Mutations in a minibinder against a conserved protein from Methanobacteriales

The surface covered by the binder on its target, a conserved protein from Methanobacteriales, comprised one face of a helix, the tyrosine-bearing loop leading into it, and neighbouring strands. A 69-residue minibinder lay across this surface, mainly through its first strand and second helix. All structures and binding effects described here were computed, not measured.

Target sequence: MEKKILTIVVTEGPYRYQYADIAFEMAESAIKNGYDVRIFLYMDGTHIPKRNQAPQSFPNSAERLRSLVKKGVKVTSCIRCSTARGYTCSERPYIRGVEIKSVYDLGEWVKDSHRVITLGC

Starting binder sequence: QSMEEEIIRLVMRKVSTKNKNEPPDTVTIESPASEFENNPEYIKKLGRAFLLLVMGATEEEVREAVRKP

In silico complex, binder last:
Amino acid sequence: MEKKILTIVVTEGPYRYQYADIAFEMAESAIKNGYDVRIFLYMDGTHIPKRNQAPQSFPNSAERLRSLVKKGVKVTSCIRCSTARGYTCSERPYIRGVEIKSVYDLGEWVKDSHRVITLGC
Amino acid sequence: QSMEEEIIRLVMRKVSTKNKNEPPDTVTIESPASEFENNPEYIKKLGRAFLLLVMGATEEEVREAVRKP
């Protein structure tokens, strides 16, 4: 039996307001409820999977996201947004398992999804 | 100080491929940014409350779930 697909779009960066942490909690709960979870990172959300983050008073956003990838969550970061922020000119800017793709790929996820949730504007 | 007062907006939009004419549902939950400071249980509550919407709860049921202690 195929699982229902939930796509979470995150437009806000890590640590400023914990929007990423809300997305992580939603994803964790959705996995427990039998959803196939996908996360699309847009705008400042493209900072979330950056390698070598060292927060002192927050959970590490990239490490939390990597944990979700290991649980089967598909994660894509927007290529236009990533390029604007310098992530496509760097050698290995993101943690393992994060793909860099376009809003057209988000469109395919929307078509496949039972529900789409946007966190942020 | 103004950074602590910023409102966090969580927006959900429902898309149904089986009911092509069904309008999107949008739910916005607003919380002061200060509510998150030292309150990881609130973060968990928010994540679970939005999942309720995915699972068929109404907008008002989600808002009520967020408002309760």
């Amino acid at each position: 039996m195929e699982k229902k697909i939930l796509t979470i779009v995150v437009t806000e960066g890590p640590y400023r307001y914990q929007y990423a942490d809300i997305a992580f909690e939603m994803a964790e709960s959705a996995i427990k409820n039998g959803y196939d979870v996908r996360i699309f990172l847009y705008m400042d959300g493209t900072h979330i999977p950056k390698r070598n983050q060292a927060p002192q008073s927050f959970p590490n956003s990239a490490e939390r996201l990597r944990s979700l990838v290991k649980k089967g969550v598909k994660v894509t970061s927007c290529i236009r947004c990533s390029t604007a922020r310098g992530y496509t000119c760097s050698e290995r800017p993101y943690i393992r398992g994060v793909e860099i793709k376009s809003v057209y790929d988000l469109g395919e996820w929307v078509k496949d999804s039972h529900r789409v949730i946007t966190l942020g504007c | 100080q103004s950074m602590e007062e910023e409102i966090i907006r969580l927006v959900m939009r429902k898309v149904s491929t089986k009911n092509k004419n069904e309008p999107p549902d949008t739910v916005t939950i607003e919380s002061p940014a200060s509510e998150f400071e030292n309150n990881p249980e609130y973060i968990k509550k928010l994540g679970r409350a939005f999942l309720l919407l995915v699972m068929g709860a109404t907008e008002e049921e989600v808002r009520e779930a967020v408002r309760k202690p």

Each variant was made from, and compared with, the best design up to that point, termed the parent. All mutations were in the binder.

Arg9Gln/Met12Trp changed two residues of the first strand: Arg9 grazed target Tyr19, and Met12 rested against target Ile117. The variant underperformed the parent in silico and was set aside. It could not be placed reliably on the target. The bulky indole may have crowded the target strand, but the effects of the two mutations could not be separated.

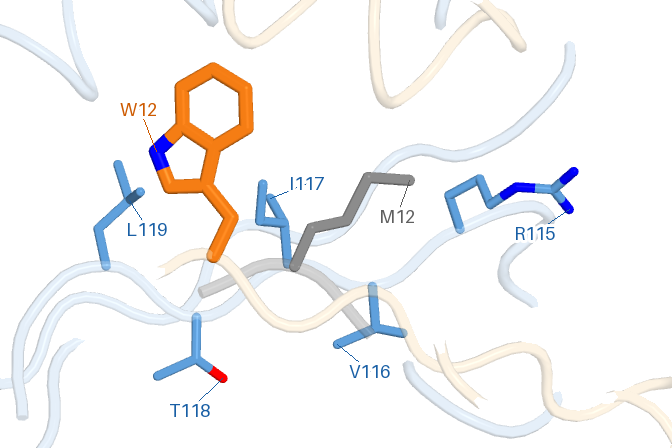
Met12Trp beside target Arg115 to Leu119, with the old side chain in gray, the new one in orange and target residues in blue. In every panel, a dashed line is a polar contact in that particular model; the text follows the consensus of the predictions, so the two can differ.

Arg9Leu altered only the arginine that lay at the edge of target Tyr19. Predicted affinity was lower, and the parent was retained. No dependable binding mode emerged. So marginal a contact did not explain the loss, although the arginine may have helped to stabilize the binder's own strand.

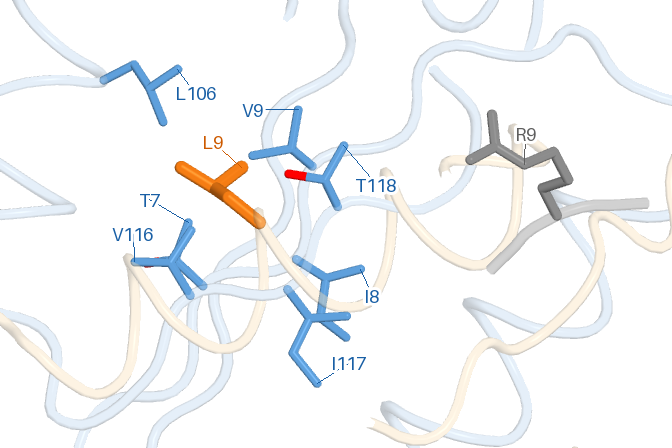
Arg9Leu, superimposed on the parent's pose, with target Thr7 to Val9, Leu106 and Val116 to Thr118.

Leu51Val shortened a side chain of the second helix that lay against target Ser29 and Ala30. Predicted binding was essentially unchanged, so leucine stayed. Valine kept both contacts and also met target Met26, suggesting that a smaller aliphatic group could cover this part of the helix adequately.

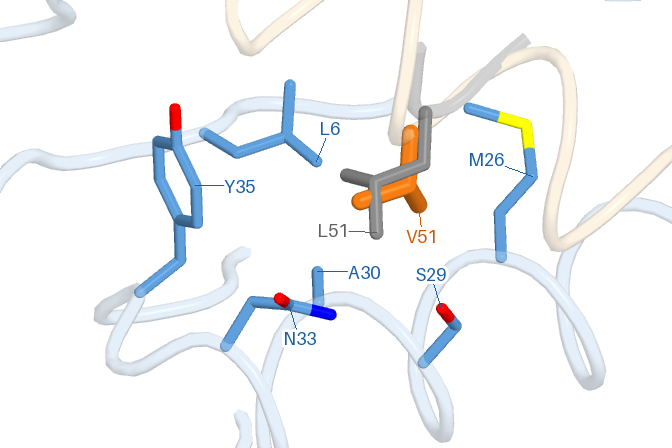
Leu51Val with target Met26, Ser29, Ala30 and their neighbours.

Leu51Tyr put an aromatic residue in place of the same leucine, opposite target Ser29 and Ala30. This mutation was predicted to weaken binding and was not kept. The arrangement of the complex was uncertain. Small target residues allow helices to approach closely, which probably left too little room for a rigid phenol ring.

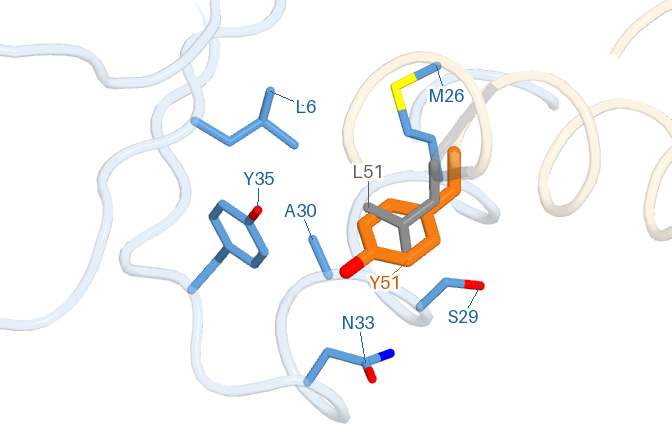
Leu51Tyr with target Ser29, Ala30, Asn33, Tyr35 and their neighbours.

Phe36Leu, in the first helix, replaced a ring that only brushed target Tyr17 and Gln18. The variant outperformed the parent by a wide margin in silico and became the new parent. Leu36 settled against target Tyr17, while binder Ile43 lost its contact with target Gln18. The smaller, more flexible leucine may have fitted against the loop in a way that phenylalanine could not.

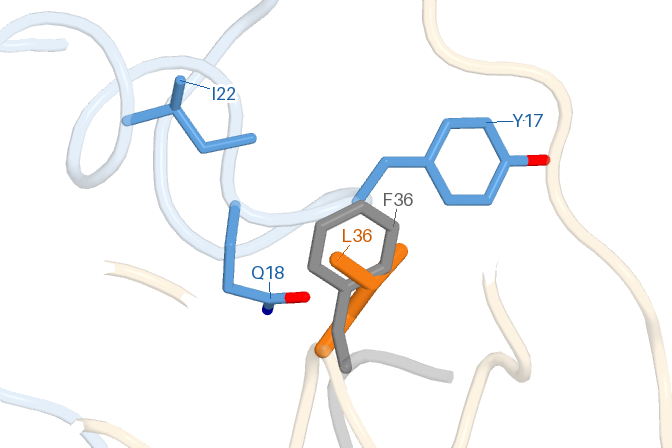
Phe36Leu with target Tyr17, Gln18 and Ile22.

Ile8Thr/Val54Arg affected both ends of the interface. Ile8 had touched target Tyr17, and Val54 had sat among target Leu6, Tyr35 and Arg115. Predicted affinity was far lower, and neither mutation was carried forward. No reliable complex was obtained. Threonine offered less nonpolar surface, and arginine would have brought a long, positive side chain close to target Arg115, so either or both could have been responsible.

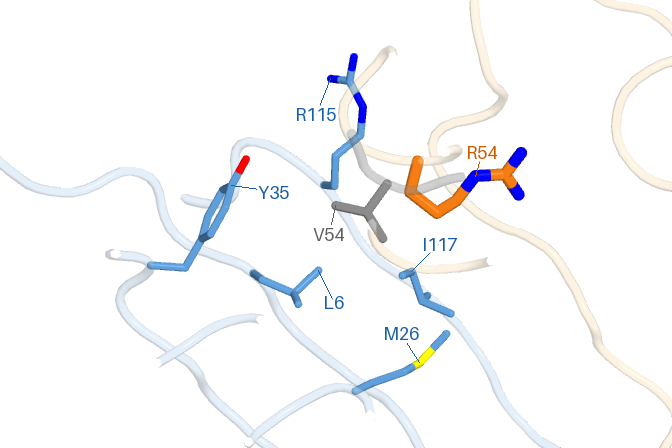
Val54Arg with target Leu6, Met26, Tyr35, Arg115 and Ile117.

Phe50Asp exchanged a ring on the second helix that contacted target Ile22, Met26 and Leu119. It was predicted to weaken binding greatly and was discarded. The binder had no well-defined position on the target. Burying a carboxylate among these hydrophobic residues would probably have stripped it of water without supplying a polar partner.

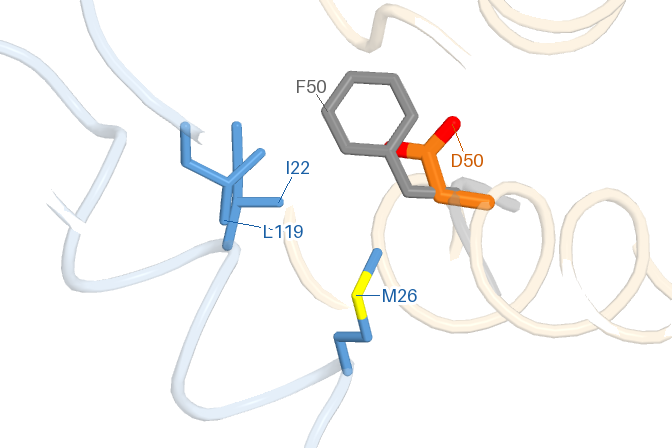
Phe50Asp with target Ile22, Met26 and Leu119.

Val54Ile added one carbon to the side chain lodged between target Leu6, Tyr35 and Arg115. In silico the variant underperformed, and valine remained. Isoleucine preserved those contacts and also reached target Met26 and Ile117. The wider contact did not account for the result, though it may have reflected crowding in a space that valine already filled.

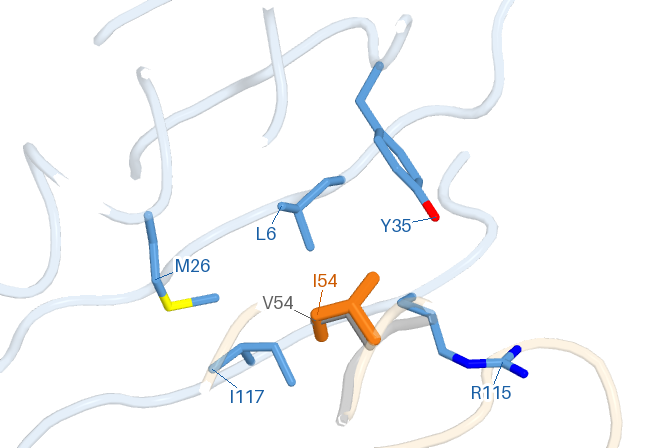
Val54Ile with target Leu6, Met26, Tyr35, Arg115 and Ile117.

Phe50Asn substituted a neutral amide for the ring that covered target Ile22, Met26 and Leu119. Predicted affinity was much lower, leaving the parent in place. Its contacts could not be assigned with confidence. Because asparagine fared poorly, as aspartate had, the likely common cause was the exchange of a large hydrophobic group for a small polar one, regardless of charge.

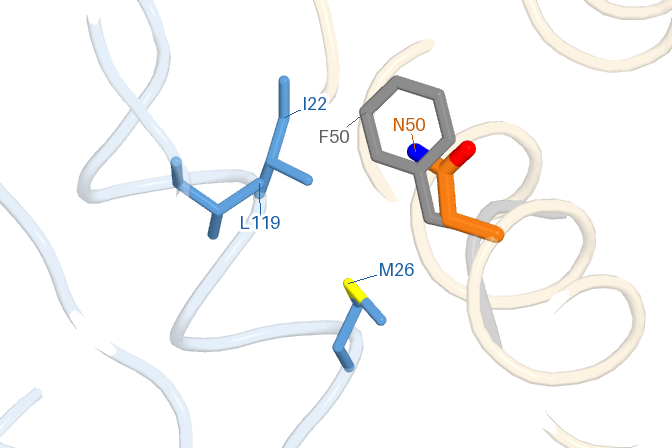
Phe50Asn with target Ile22, Met26 and Leu119.

Val15Leu lay in the first strand, where Val15 shared a main-chain hydrogen bond with target Val116. The variant underperformed severely in silico and was dropped. It yielded no trustworthy model of the complex. Leucine has the same backbone groups, so the contacts did not explain the loss; its weaker preference for strand conformations was one possible factor.

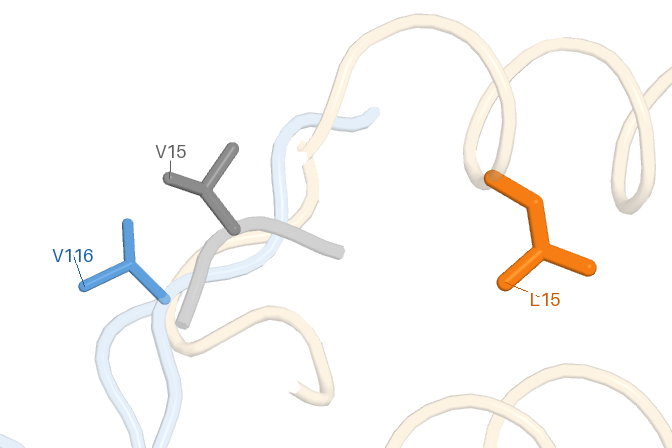
Val15Leu, superimposed on the parent's pose, with target Val116.

Leu46Lys introduced a charge on the second helix where leucine had leaned on target Ile22. The mutation was predicted to weaken binding sharply, and leucine was kept. How this variant would sit on the target was unresolved. Isoleucine offers nothing to pair with an ammonium group, so lysine was probably costly to bury there.

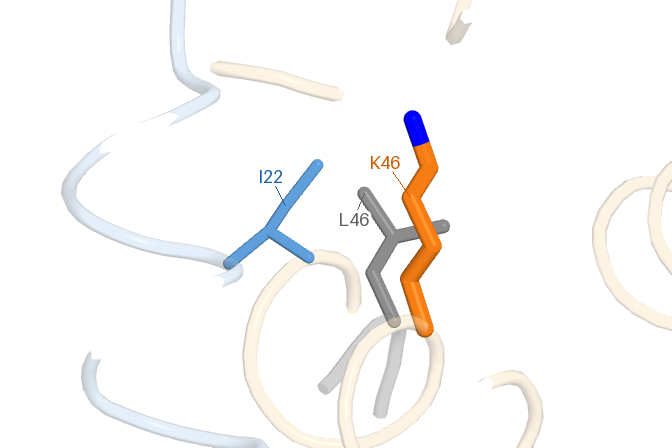
Leu46Lys with target Ile22.

Ile8Leu moved the branch point of the side chain resting on target Tyr17. Predicted affinity was lower, and the mutation was not adopted. Leucine still touched that tyrosine, so the cause was not a missing contact. The β-branched isoleucine may have supported the strand better or matched the ring more closely.

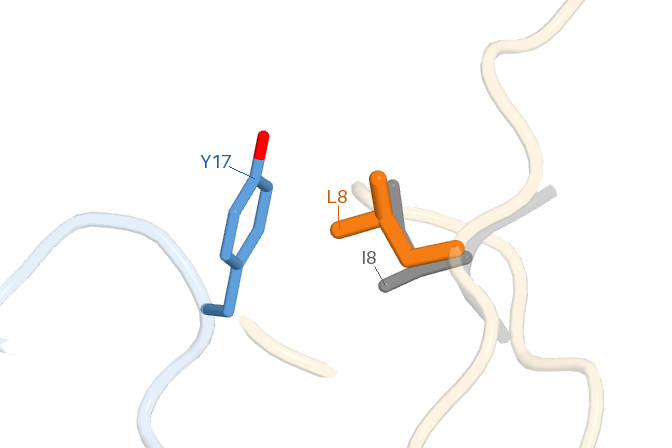
Ile8Leu with target Tyr17.

Ala33Arg lengthened a residue of the first helix that had made no consistent contact with the target. This variant outperformed the parent in silico and replaced it. Arg33 formed a hydrogen bond to the backbone of target Arg16 and lay against target Tyr17. Its reach apparently provided an extra hold on the loop, enough to outweigh any repulsion between the two arginines.

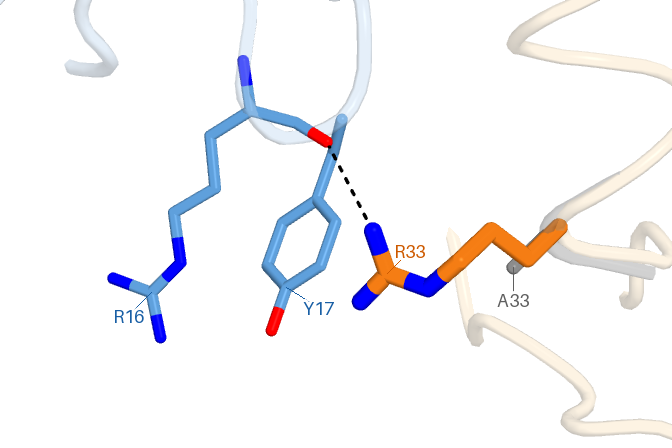
Ala33Arg with target Arg16 and Tyr17.

Arg48Lys swapped basic residues at a position on the second helix that only skimmed target Ser29. The variant performed on a par with the parent in silico and was not taken forward. Lysine made the same glancing contact, consistent with a peripheral site where either side chain would serve.

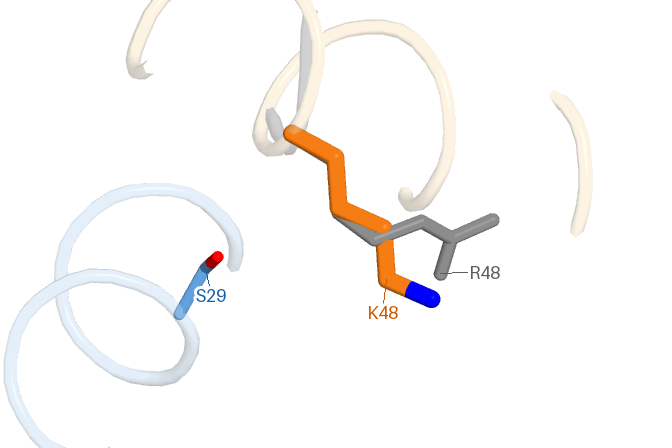
Arg48Lys with target Ser29.

Leu10Val trimmed a residue of the first strand that contacted target Tyr19 and Ile22. Predicted affinity stayed about the same, and leucine was retained. Valine held on to the tyrosine but no longer reached the isoleucine, while binder Arg9 gained a backbone hydrogen bond to target Tyr19. The loss and the gain may have offset each other.

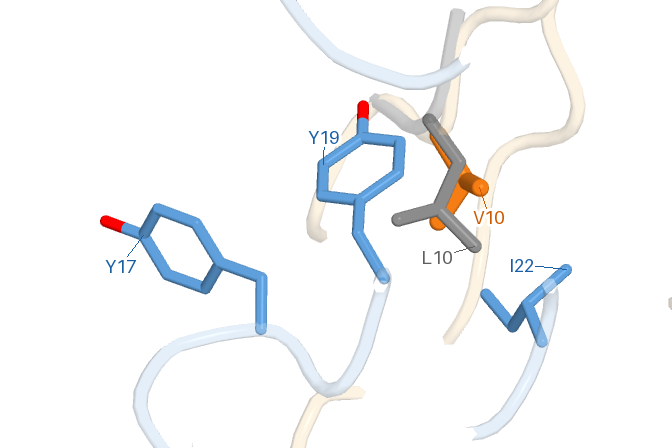
Leu10Val with target Tyr17, Tyr19 and Ile22.

Lys14Ser/Val15Tyr changed adjacent strand residues. Lys14 had lain against target Arg115 and Ile117, with its positive charge near that of the arginine, and Val15 had both touched target Val116 and paired with its backbone. Together the mutations were predicted to strengthen binding, and both were kept. Ser14 hydrogen-bonded to target Arg115 through its backbone and side chain, and Tyr15 preserved both interactions with target Val116. Binder Asp25 gained a salt bridge to target Arg115, and binder Thr17 shifted from target Val116 to Ser113. Removing the lysine plausibly relieved repulsion, while tyrosine, like valine, suits a strand, but neither mutation was examined alone.

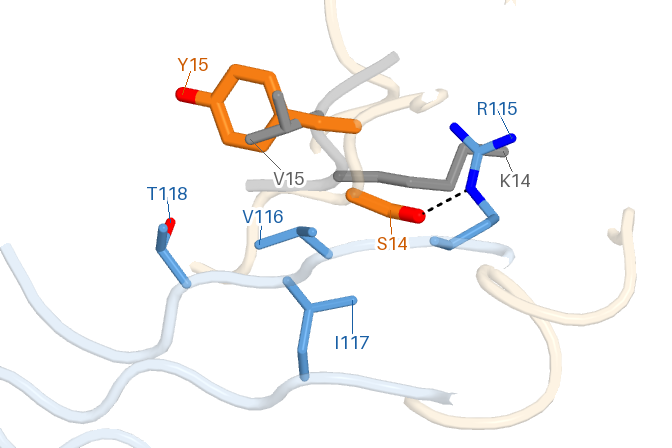
Lys14Ser/Val15Tyr with target Arg115 to Thr118.

The best design overall thus carried Lys14Ser/Val15Tyr/Ala33Arg/Phe36Leu. It far outperformed the starting binder in silico, and its interface was modelled with confidence.

Final binder sequence: QSMEEEIIRLVMRSYSTKNKNEPPDTVTIESPRSELENNPEYIKKLGRAFLLLVMGATEEEVREAVRKP

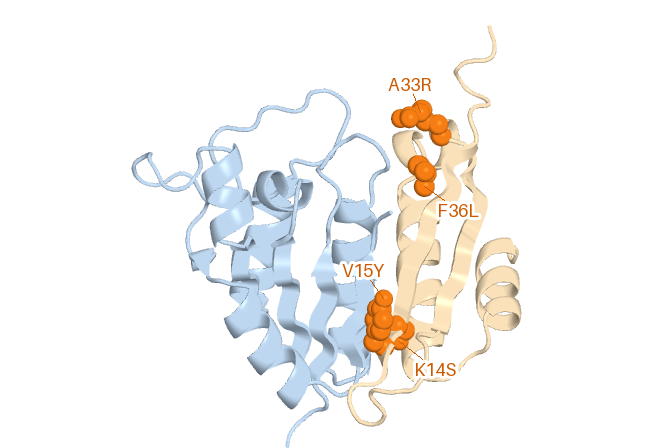
The final complex, with the target in pale blue, the binder in pale orange and side chains that differ from the start as orange spheres.

Taken together, the predictions favored a hydrophobic centre on the binder's second helix: a large nonpolar residue, Phe50, over target Ile22, Met26 and Leu119, with Leu46 beside it. Further along, they favored compact aliphatic residues, namely leucine or valine at position 51 against target Ser29 and Ala30, and valine at 54 near target Leu6 and Tyr35. Target Tyr17 was best served by binder Ile8, Leu36 and a long hydrogen-bond donor, Arg33, while position 10 accepted leucine or valine. The binder's first strand paired through the backbones of Val11, Arg13 and Tyr15 with target Gly120, Thr118 and Val116. There the preferred combination was Ser14 with Tyr15, which left target Arg115 with polar and acidic partners. The predictions disfavored polar or charged residues at binder positions 46 and 50, added bulk at 51 and 54, and leucine at strand positions 8, 9 and 15.